The target was DnaA regulatory inactivator Hda from a Gammaproteobacteria bacterium.

Target sequence: MRGDSCGSAGNNWLRTEITAMDQLPLGVRLRERATFTAFVAGANVQVVQRLEALAAAGAGVIWLWGATGSGRSHLLQALCAAATGRAAFLPIKELRTLGPALFEGSEHARVVCVDDLDLLIGDGAAERALFALYRGVEERGAVLAVTAAAPPTAQSWALADIGSRFGASEVFQLRALDAVGELAALKLRAAARGLDLPEETATYLLRRFPRDMATLGRLLDEIDVASLAAQRRLTVPFVRGILGDP

Starting minibinder: MSEEEKRKKLKEKMEEFFDFVEEEAEKRGLEVNINIIGGHRAVVEIDGKEFLFTFDPDDELEASENDIKELL

The two are predicted to dock like this:
Amino acid sequence: MRGDSCGSAGNNWLRTEITAMDQLPLGVRLRERATFTAFVAGANVQVVQRLEALAAAGAGVIWLWGATGSGRSHLLQALCAAATGRAAFLPIKELRTLGPALFEGSEHARVVCVDDLDLLIGDGAAERALFALYRGVEERGAVLAVTAAAPPTAQSWALADIGSRFGASEVFQLRALDAVGELAALKLRAAARGLDLPEETATYLLRRFPRDMATLGRLLDEIDVASLAAQRRLTVPFVRGILGDP
Amino acid sequence: MSEEEKRKKLKEKMEEFFDFVEEEAEKRGLEVNINIIGGHRAVVEIDGKEFLFTFDPDDELEASENDIKELL
Repeated sequence: MRGDSCGSAGNNWLRTEITAMDQLPLGVRLRERATFTAFVAGANVQVVQRLEALAAAGAGVIWLWGATGSGRSHLLQALCAAATGRAAFLPIKELRTLGPALFEGSEHARVVCVDDLDLLIGDGAAERALFALYRGVEERGAVLAVTAAAPPTAQSWALADIGSRFGASEVFQLRALDAVGELAALKLRAAARGLDLPEETATYLLRRFPRDMATLGRLLDEIDVASLAAQRRLTVPFVRGILGDP
Repeated sequence: MSEEEKRKKLKEKMEEFFDFVEEEAEKRGLEVNINIIGGHRAVVEIDGKEFLFTFDPDDELEASENDIKELL
């Protein structure tokens, strides 16, 4: 234990070492954030343009809904990364054990993103905290962007008032990419890492693994590390050897 | 100290610290990104380096501010 001579007050250096960052949910680590330039819009140009505008300035409440793999988490992360001012990115899947306190601190952000909000719907305490967040965002002229699997009107809200407010907000359905778009998106994310991913290998990955952004990102990271060490072309046999067949 | 008083004090500390970090980065021409992650925690990126800060109502910010100056 370090003695009392470290710094001014005892807890003033409680910042966690950088290595502790690997314990954080994937979406909160800034170095792994998705960007708008890495997103193939497909049929979603309108919502992308709206989010880019909100990243730059202004106010609004946005509800993005769509199927798994439609780009919901990517777009919220991109919004946070592009935001002028401070951002908050709150992946409910990772943070829900904090209960209603998970929203605390978000009042400092101009852009507040809540990923997979529907995981909280039906819980009265969580919904009251969400309502307080919503009101705070409106009062300070900030941005609230949330994602879910379905529109606000299809949710089983415990508190109808917050459901009605989201129902009156800007609600966008994310359209899934077709096979061509999915391939383009994977190759674009590979290129962002400096990887030259042949189409055959990209097709293999999309056939074998889940197509969500977190999974594909982890696969590309593993390939990136391994390809640097081996300095080889990213062929199907090579990538299969890296990622395994189990 | 009541829970409401703690929350108010934390709100003030976080605001003061974020203002400080942004001002220091601007003086040095460095880009800063602040991402609040809940539970009175934030990830701050300065000059490509990431730091996790957890705020406590009883902590003084001066040492944390000095640490940021040293890292910049």

Every structure and binding outcome here was computed rather than measured.

The first step made I34W/N35I/I36W in the binder's first strand. Ile34 and Ile36 had paired with the target's backbone at Ala87 and Phe89, Ile36 had nestled among target Ala88, Gly105, His108 and Ala109, and Asn35 had hydrogen-bonded to target Arg33 and Phe89. For this variant, predicted association was strongly disfavored relative to the starting design, which remained the parent, the best design so far. No reliable pose emerged; the tryptophans may have been too bulky for the strands to pair.

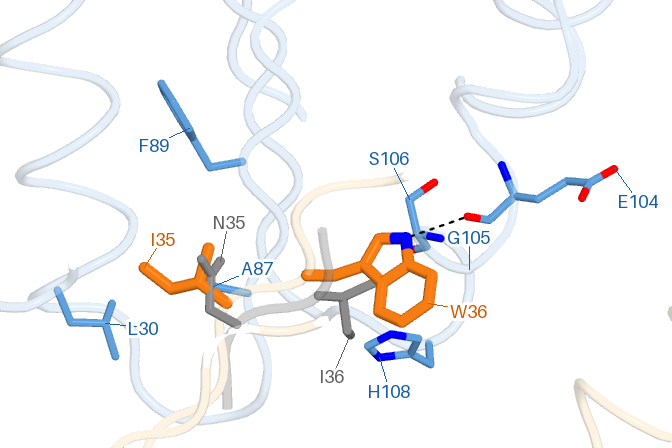
I36W and N35I near target Ala87, Phe89 and His108, with old side chains gray, new ones orange and target residues blue. In every panel, a dashed line is a polar contact in that particular model; the text counts only contacts that most of the models share.

Next, D67E lengthened a second-helix residue that had rested against target Arg15. Scored against the target, the variant showed about the same predicted affinity and was not kept. The pose shifted, Glu67 only grazed target Ser5, and binder Glu50 gained a salt bridge to target Arg29, perhaps an even trade.

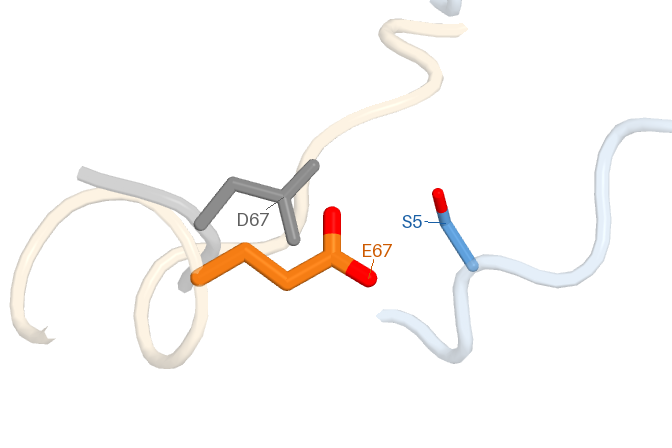
D67E near target Ser5, with the old binder laid onto the new pose.

F18D/D19S/K49L replaced Phe18, which had lain against target Arg86 and His108, Asp19, which had formed a salt bridge with that arginine, and Lys49, which had brushed target Arg31. Expected binding was far weaker than the parent's, and the swaps were dropped. The binder could not be placed with confidence. Losing both an aromatic contact and a charge pair at target Arg86 was a plausible cause, though no swap was tested alone.

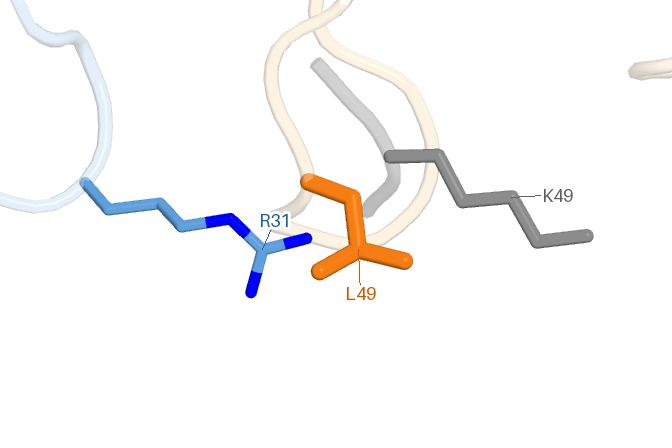
K49L near target Arg31, with the variant laid onto the parent's pose.

I37Y/E50K/L52M altered the binder's sheet. Ile37 had touched target Leu24 and Val28, Glu50 had bonded to target Leu30 and Arg31, and Leu52 had skimmed target Thr16 and Met21. By the model's reckoning, this was a weaker binder, so the parent stayed. In a shifted pose, Tyr37 met target Val28 and Phe89, Lys50 paired with target Glu32, and Met52 met target Ile18 and Pro25. Binder Asn35 lost its hydrogen bond to target Phe89, suggesting that the new contacts came at the first strand's expense.

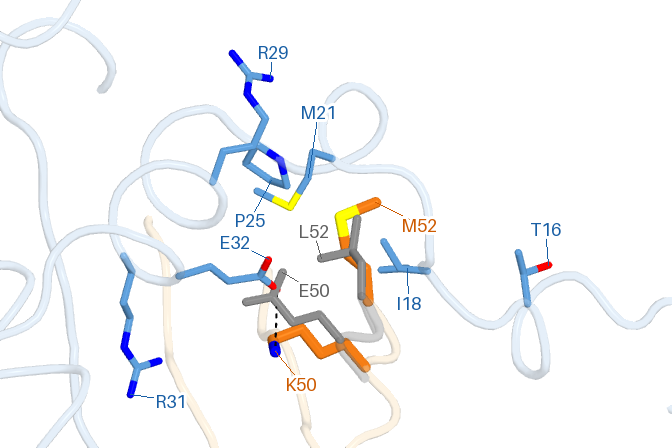
E50K and L52M near target Ile18, Pro25, Arg31 and Glu32.

E50P/D59K/S64Y again replaced Glu50, along with two residues that had lacked steady target contacts. The variant was predicted to bind on par with the parent and was set aside. The pose moved, leaving Pro50 against target Met21 and Lys59 in a salt bridge with target Glu17, which Tyr64 grazed. Either Glu50's bonds mattered little or the new bridge compensated.

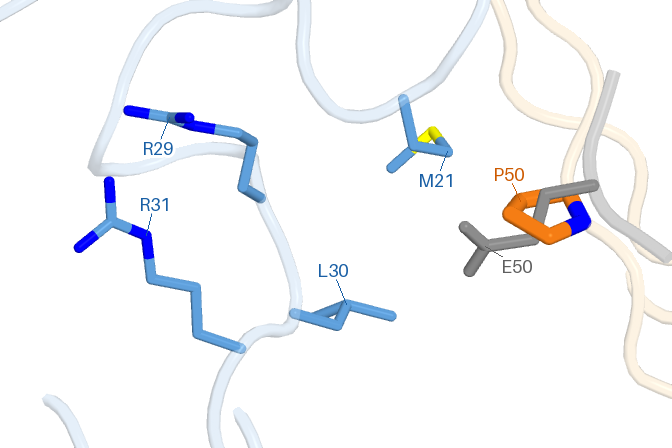
E50P near target Met21, Leu30 and Arg31.

N35L replaced the first-strand asparagine that had touched target Leu30 and hydrogen-bonded to target Arg33 and Phe89. With this swap, predicted affinity climbed, and the variant became the parent. Leu35 settled against target Cys80, Ala87 and Ala88, while binder Leu61 picked up target Trp13. Covering that small nonpolar patch was probably worth more than the asparagine's hydrogen bonds.

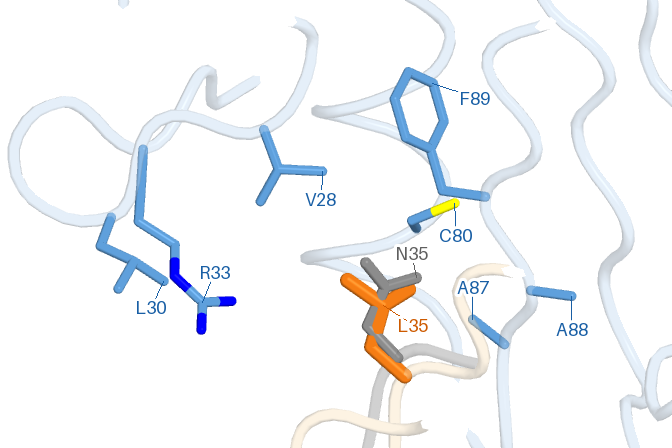
N35L among target Arg33, Cys80, Ala87 and Ala88.

K11R changed a first-helix lysine that had leaned on target Glu107. For the binder carrying it, modelled association was on par with the parent's, and the lysine stayed. Arg11 held the same contact and hydrogen-bonded through its backbone to target His108, so either long, positive side chain seemed to serve.

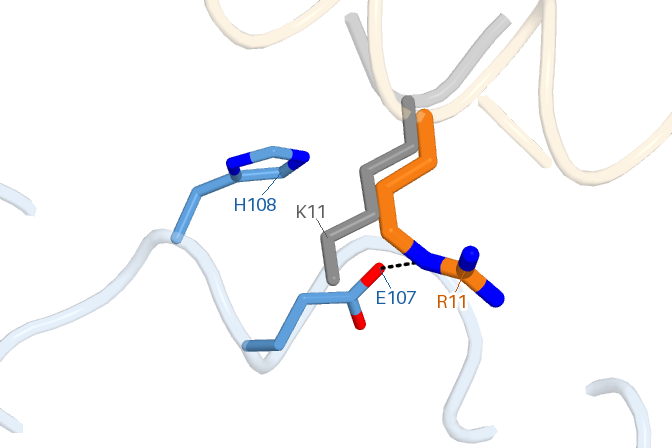
K11R beside target Glu107 and His108.

R7Q/E70Q/L71F changed both ends of the binder. Arg7 had formed a salt bridge with target Glu104, Glu70 had brushed target Arg15, and Leu71 had made no lasting contact. Scoring predicted essentially no change in affinity, and the swaps were not carried forward. Gln7 hydrogen-bonded to target Glu104, apparently an adequate substitute for the charge pair, while Gln70 and Phe71 found no steady partner.

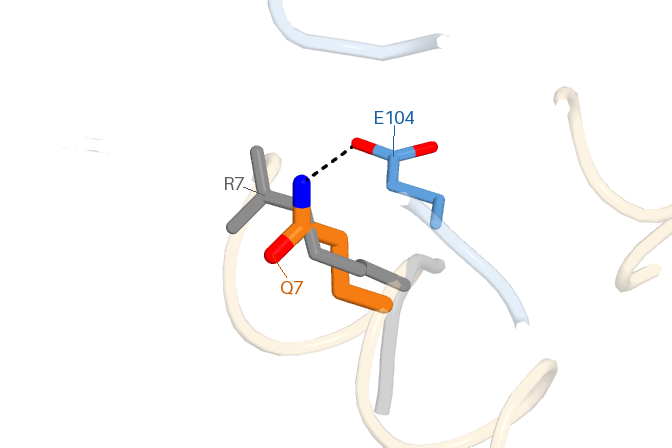
R7Q beside target Glu104.

L35Y/I37L/T54Y replaced Leu35 on its nonpolar patch, Ile37, now lightly touching target Leu24, Phe89, Leu90 and Leu95, and Thr54, which had grazed target Trp13. Binding was expected to be weaker than the parent's, and the variant was dropped. Tyr35 reached target Leu30 and Cys80 but left Ala87 and Ala88; the other new residues made only glancing contacts. Tyrosine may have fitted the patch less snugly than leucine, though its effect was not isolated.

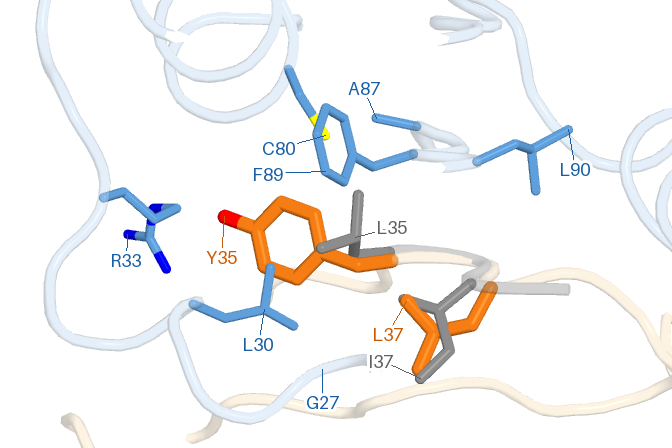
L35Y and I37L near target Leu30, Cys80, Ala87 and Phe89.

D67E was then tried in the Leu35 parent, where Asp67 had no steady target contact. The model rated the variant about as good a binder as the parent, which was retained. Glu67 found no partner either, consistent with a position outside the interface.

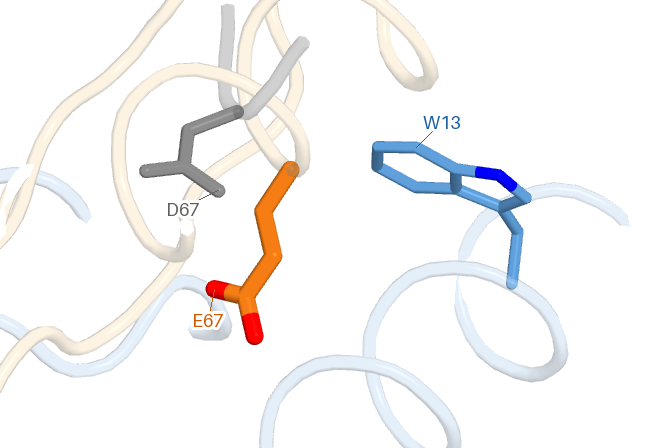
D67E with target Trp13.

F51Y added a hydroxyl to a third-strand ring that had skimmed target Ile18. Predicted binding was level with the parent's, and the swap was left behind. The pose shifted and Tyr51 brushed target Thr16 instead, so neither ring appeared to contribute much.

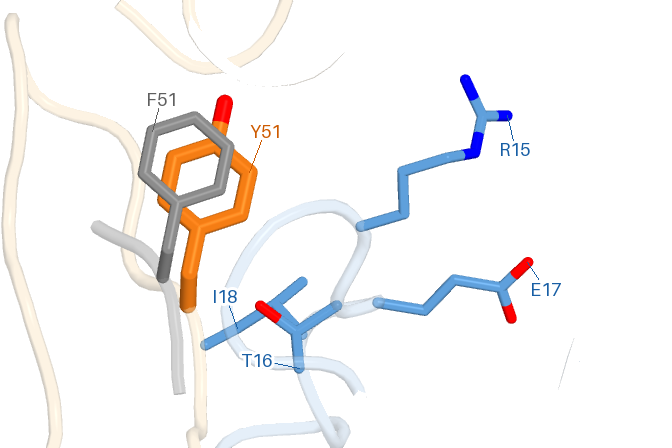
F51Y near target Thr16 and Ile18.

I36Y/E45D/L52M replaced the strand-pairing Ile36, along with Glu45, which had no regular partner, and Leu52, which had rested on target Leu24. With these swaps, computed affinity fell sharply, and the parent stood. There was no trustworthy pose to inspect, but a tyrosine could have crowded target Ala88, Gly105 and Ala109.

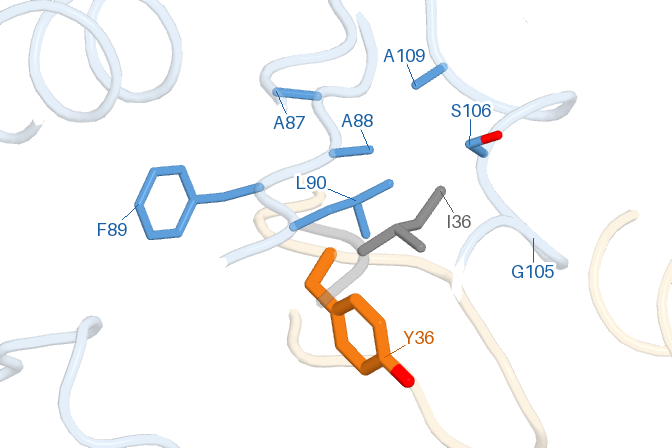
I36Y near target Ala88, Gly105 and Ala109, with the variant laid onto the parent's pose.

R7V removed the first-helix arginine that had paired with target Glu104. For the binder carrying it, predicted association was heavily disfavored relative to the parent, and the swap was rejected. Val7 touched target Ala101 and Glu104 in a shifted pose, where binder Met14, Phe18 and Ile36 all lost their packing against target His108 despite new backbone bonds elsewhere. Since glutamine had been tolerated, the position seemed to need a long polar side chain more than a charge.

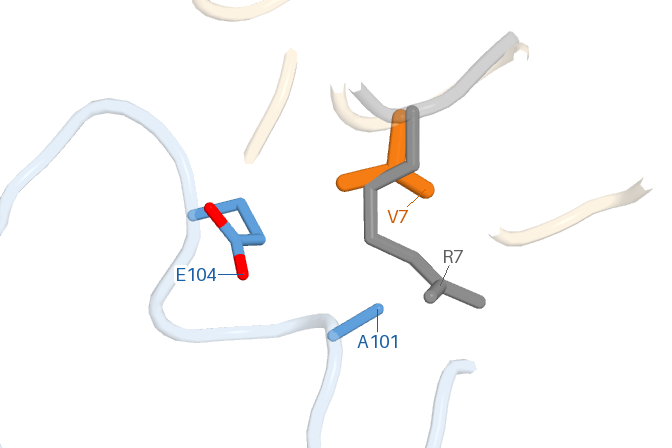
R7V near target Ala101 and Glu104, with the old binder laid onto the new pose.

I36R changed only the isoleucine seated among target Ala88, Gly105, His108 and Ala109. Scored against the target, it showed a large loss in predicted affinity and was discarded. No dependable pose was found. This snug, largely nonpolar site probably could not house a long, charged side chain.

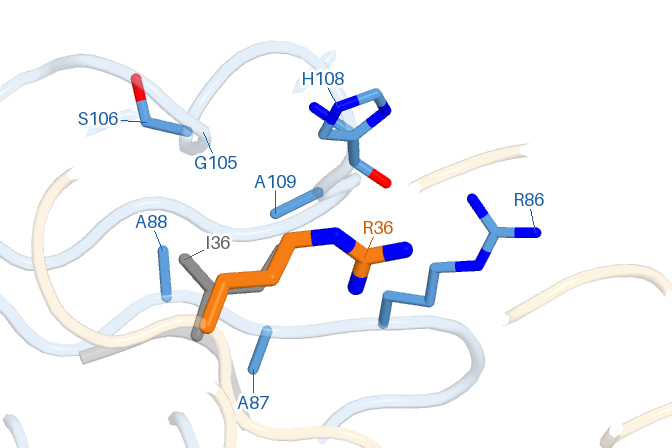
I36R near target Ala88, Gly105 and His108, with the variant laid onto the parent's pose.

I36W/E50R/F51R replaced the same isoleucine, plus Glu50, by now without a steady contact, and Phe51, which had grazed target Ile18. Expected binding was much weaker than the parent's, and nothing was kept. The binder's placement was uncertain. Tryptophan's bulk was again a suspect, although the arginines may have contributed.

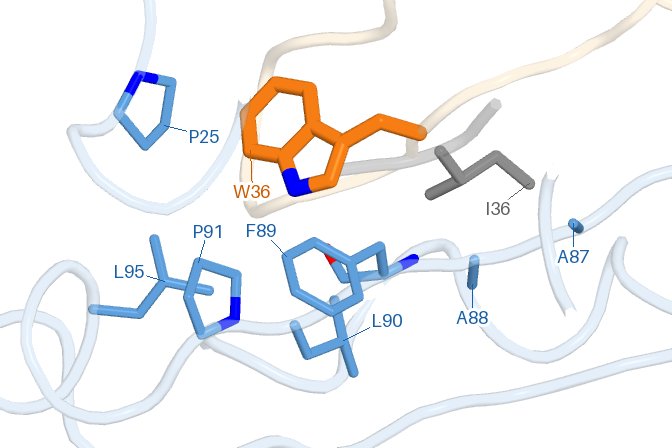
I36W near target Ala87, Ala88 and Phe89, with the variant laid onto the parent's pose.

E22D/I36F/E50T revisited binder Ile36 and Glu50 and shortened Glu22, which had formed a salt bridge with target Arg86. By the model's reckoning, the variant was a far weaker binder, and the parent remained. It gave no convincing pose. The result fitted a lack of room for rings at position 36, though a shorter acid might also have struggled to reach target Arg86.

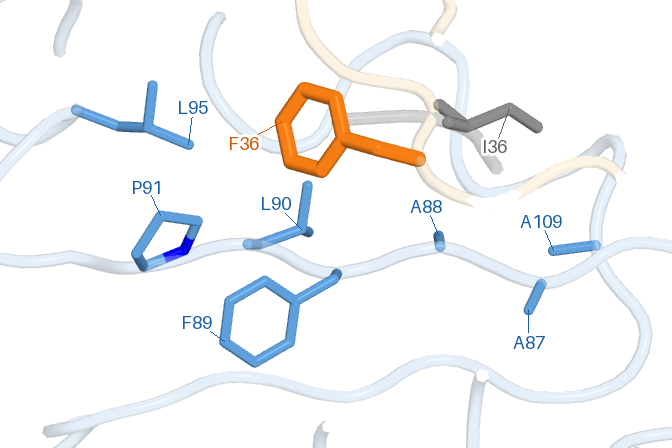
I36F near target Ala88, Phe89 and Ala109, with the variant laid onto the parent's pose.

N33K/E60P/D67E changed first-strand Asn33 and second-helix Asp67, neither steadily touching the target, and loop residue Glu60, which had brushed target Asn12. The variant was predicted to bind more strongly and became the parent. Lys33 hydrogen-bonded to the backbone of target Cys80, Ala83 and Gly85, while Pro60 grazed target Ala9 and Glu67 grazed target Arg15 and Ile18. Lysine was the likeliest contributor, since its amine suits the free carbonyls at the end of a helix and D67E alone had been neutral, but it was not separated from the other swaps.

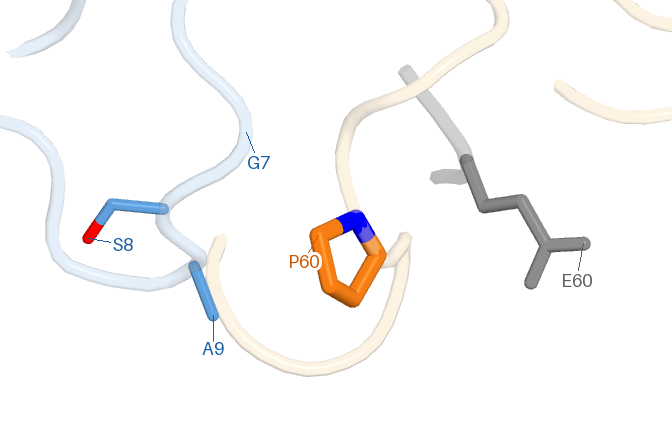
E60P near target Gly7, Ser8 and Ala9, with the old binder laid onto the new pose.

R7K/K9I/V32K replaced Arg7, which in this parent had lain against target Glu104 without a salt bridge, and two residues lacking steady target contacts. With these swaps, predicted affinity rose, and all three were kept. Lys7 formed a salt bridge with target Glu104, and binder Lys33 gained contact with target Ala81, though binder Lys11 left target Glu107. The restored charge pair may have helped, but Ile9 and Lys32, still off the interface, could have acted indirectly.

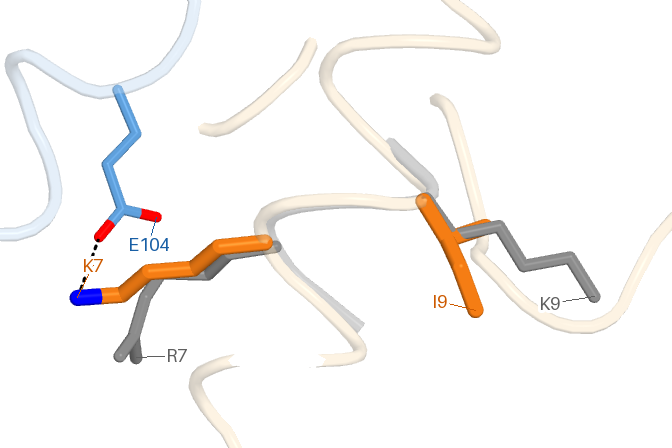
R7K and K9I with target Glu104.

That variant was the best overall, carrying R7K/K9I/V32K/N33K/N35L/E60P/D67E. It had a confidently modelled interface and was predicted to bind far better than the start.

Final sequence: MSEEEKKKILKEKMEEFFDFVEEEAEKRGLEKKILIIGGHRAVVEIDGKEFLFTFDPDDPLEASENEIKELL

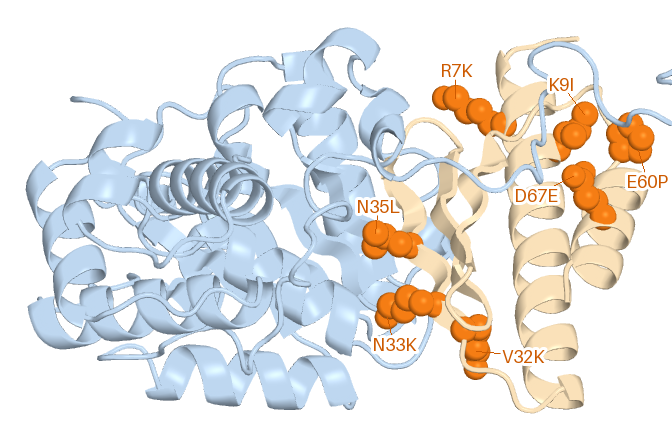
The final complex, with the target pale blue, the binder pale orange and side chains that differ from the start as orange spheres.

The predictions favored a binder whose first strand paired, through Ile34 and Ile36, with the backbone of target Ala87 and Phe89. On that strand they preferred isoleucine at 36, leucine at 35 for the nonpolar patch around target Cys80 and, less certainly, lysine at 33 to reach the nearby target backbone. The binder's first helix supplied the rest: nonpolar Met14 and Phe18 against target His108, acidic Glu15, Asp19 and Glu22 around target Arg86, and a long polar residue at 7 facing target Glu104.

The clearest things to avoid were arginine at binder position 36 and valine at 7, each a large predicted loss alone. Aromatic rings at 36, tyrosine at 35 and the joint removal of Phe18 and Asp19 were also disfavored, though only tested alongside other swaps. Conservative single swaps at 11, 51 and 67 made little predicted difference.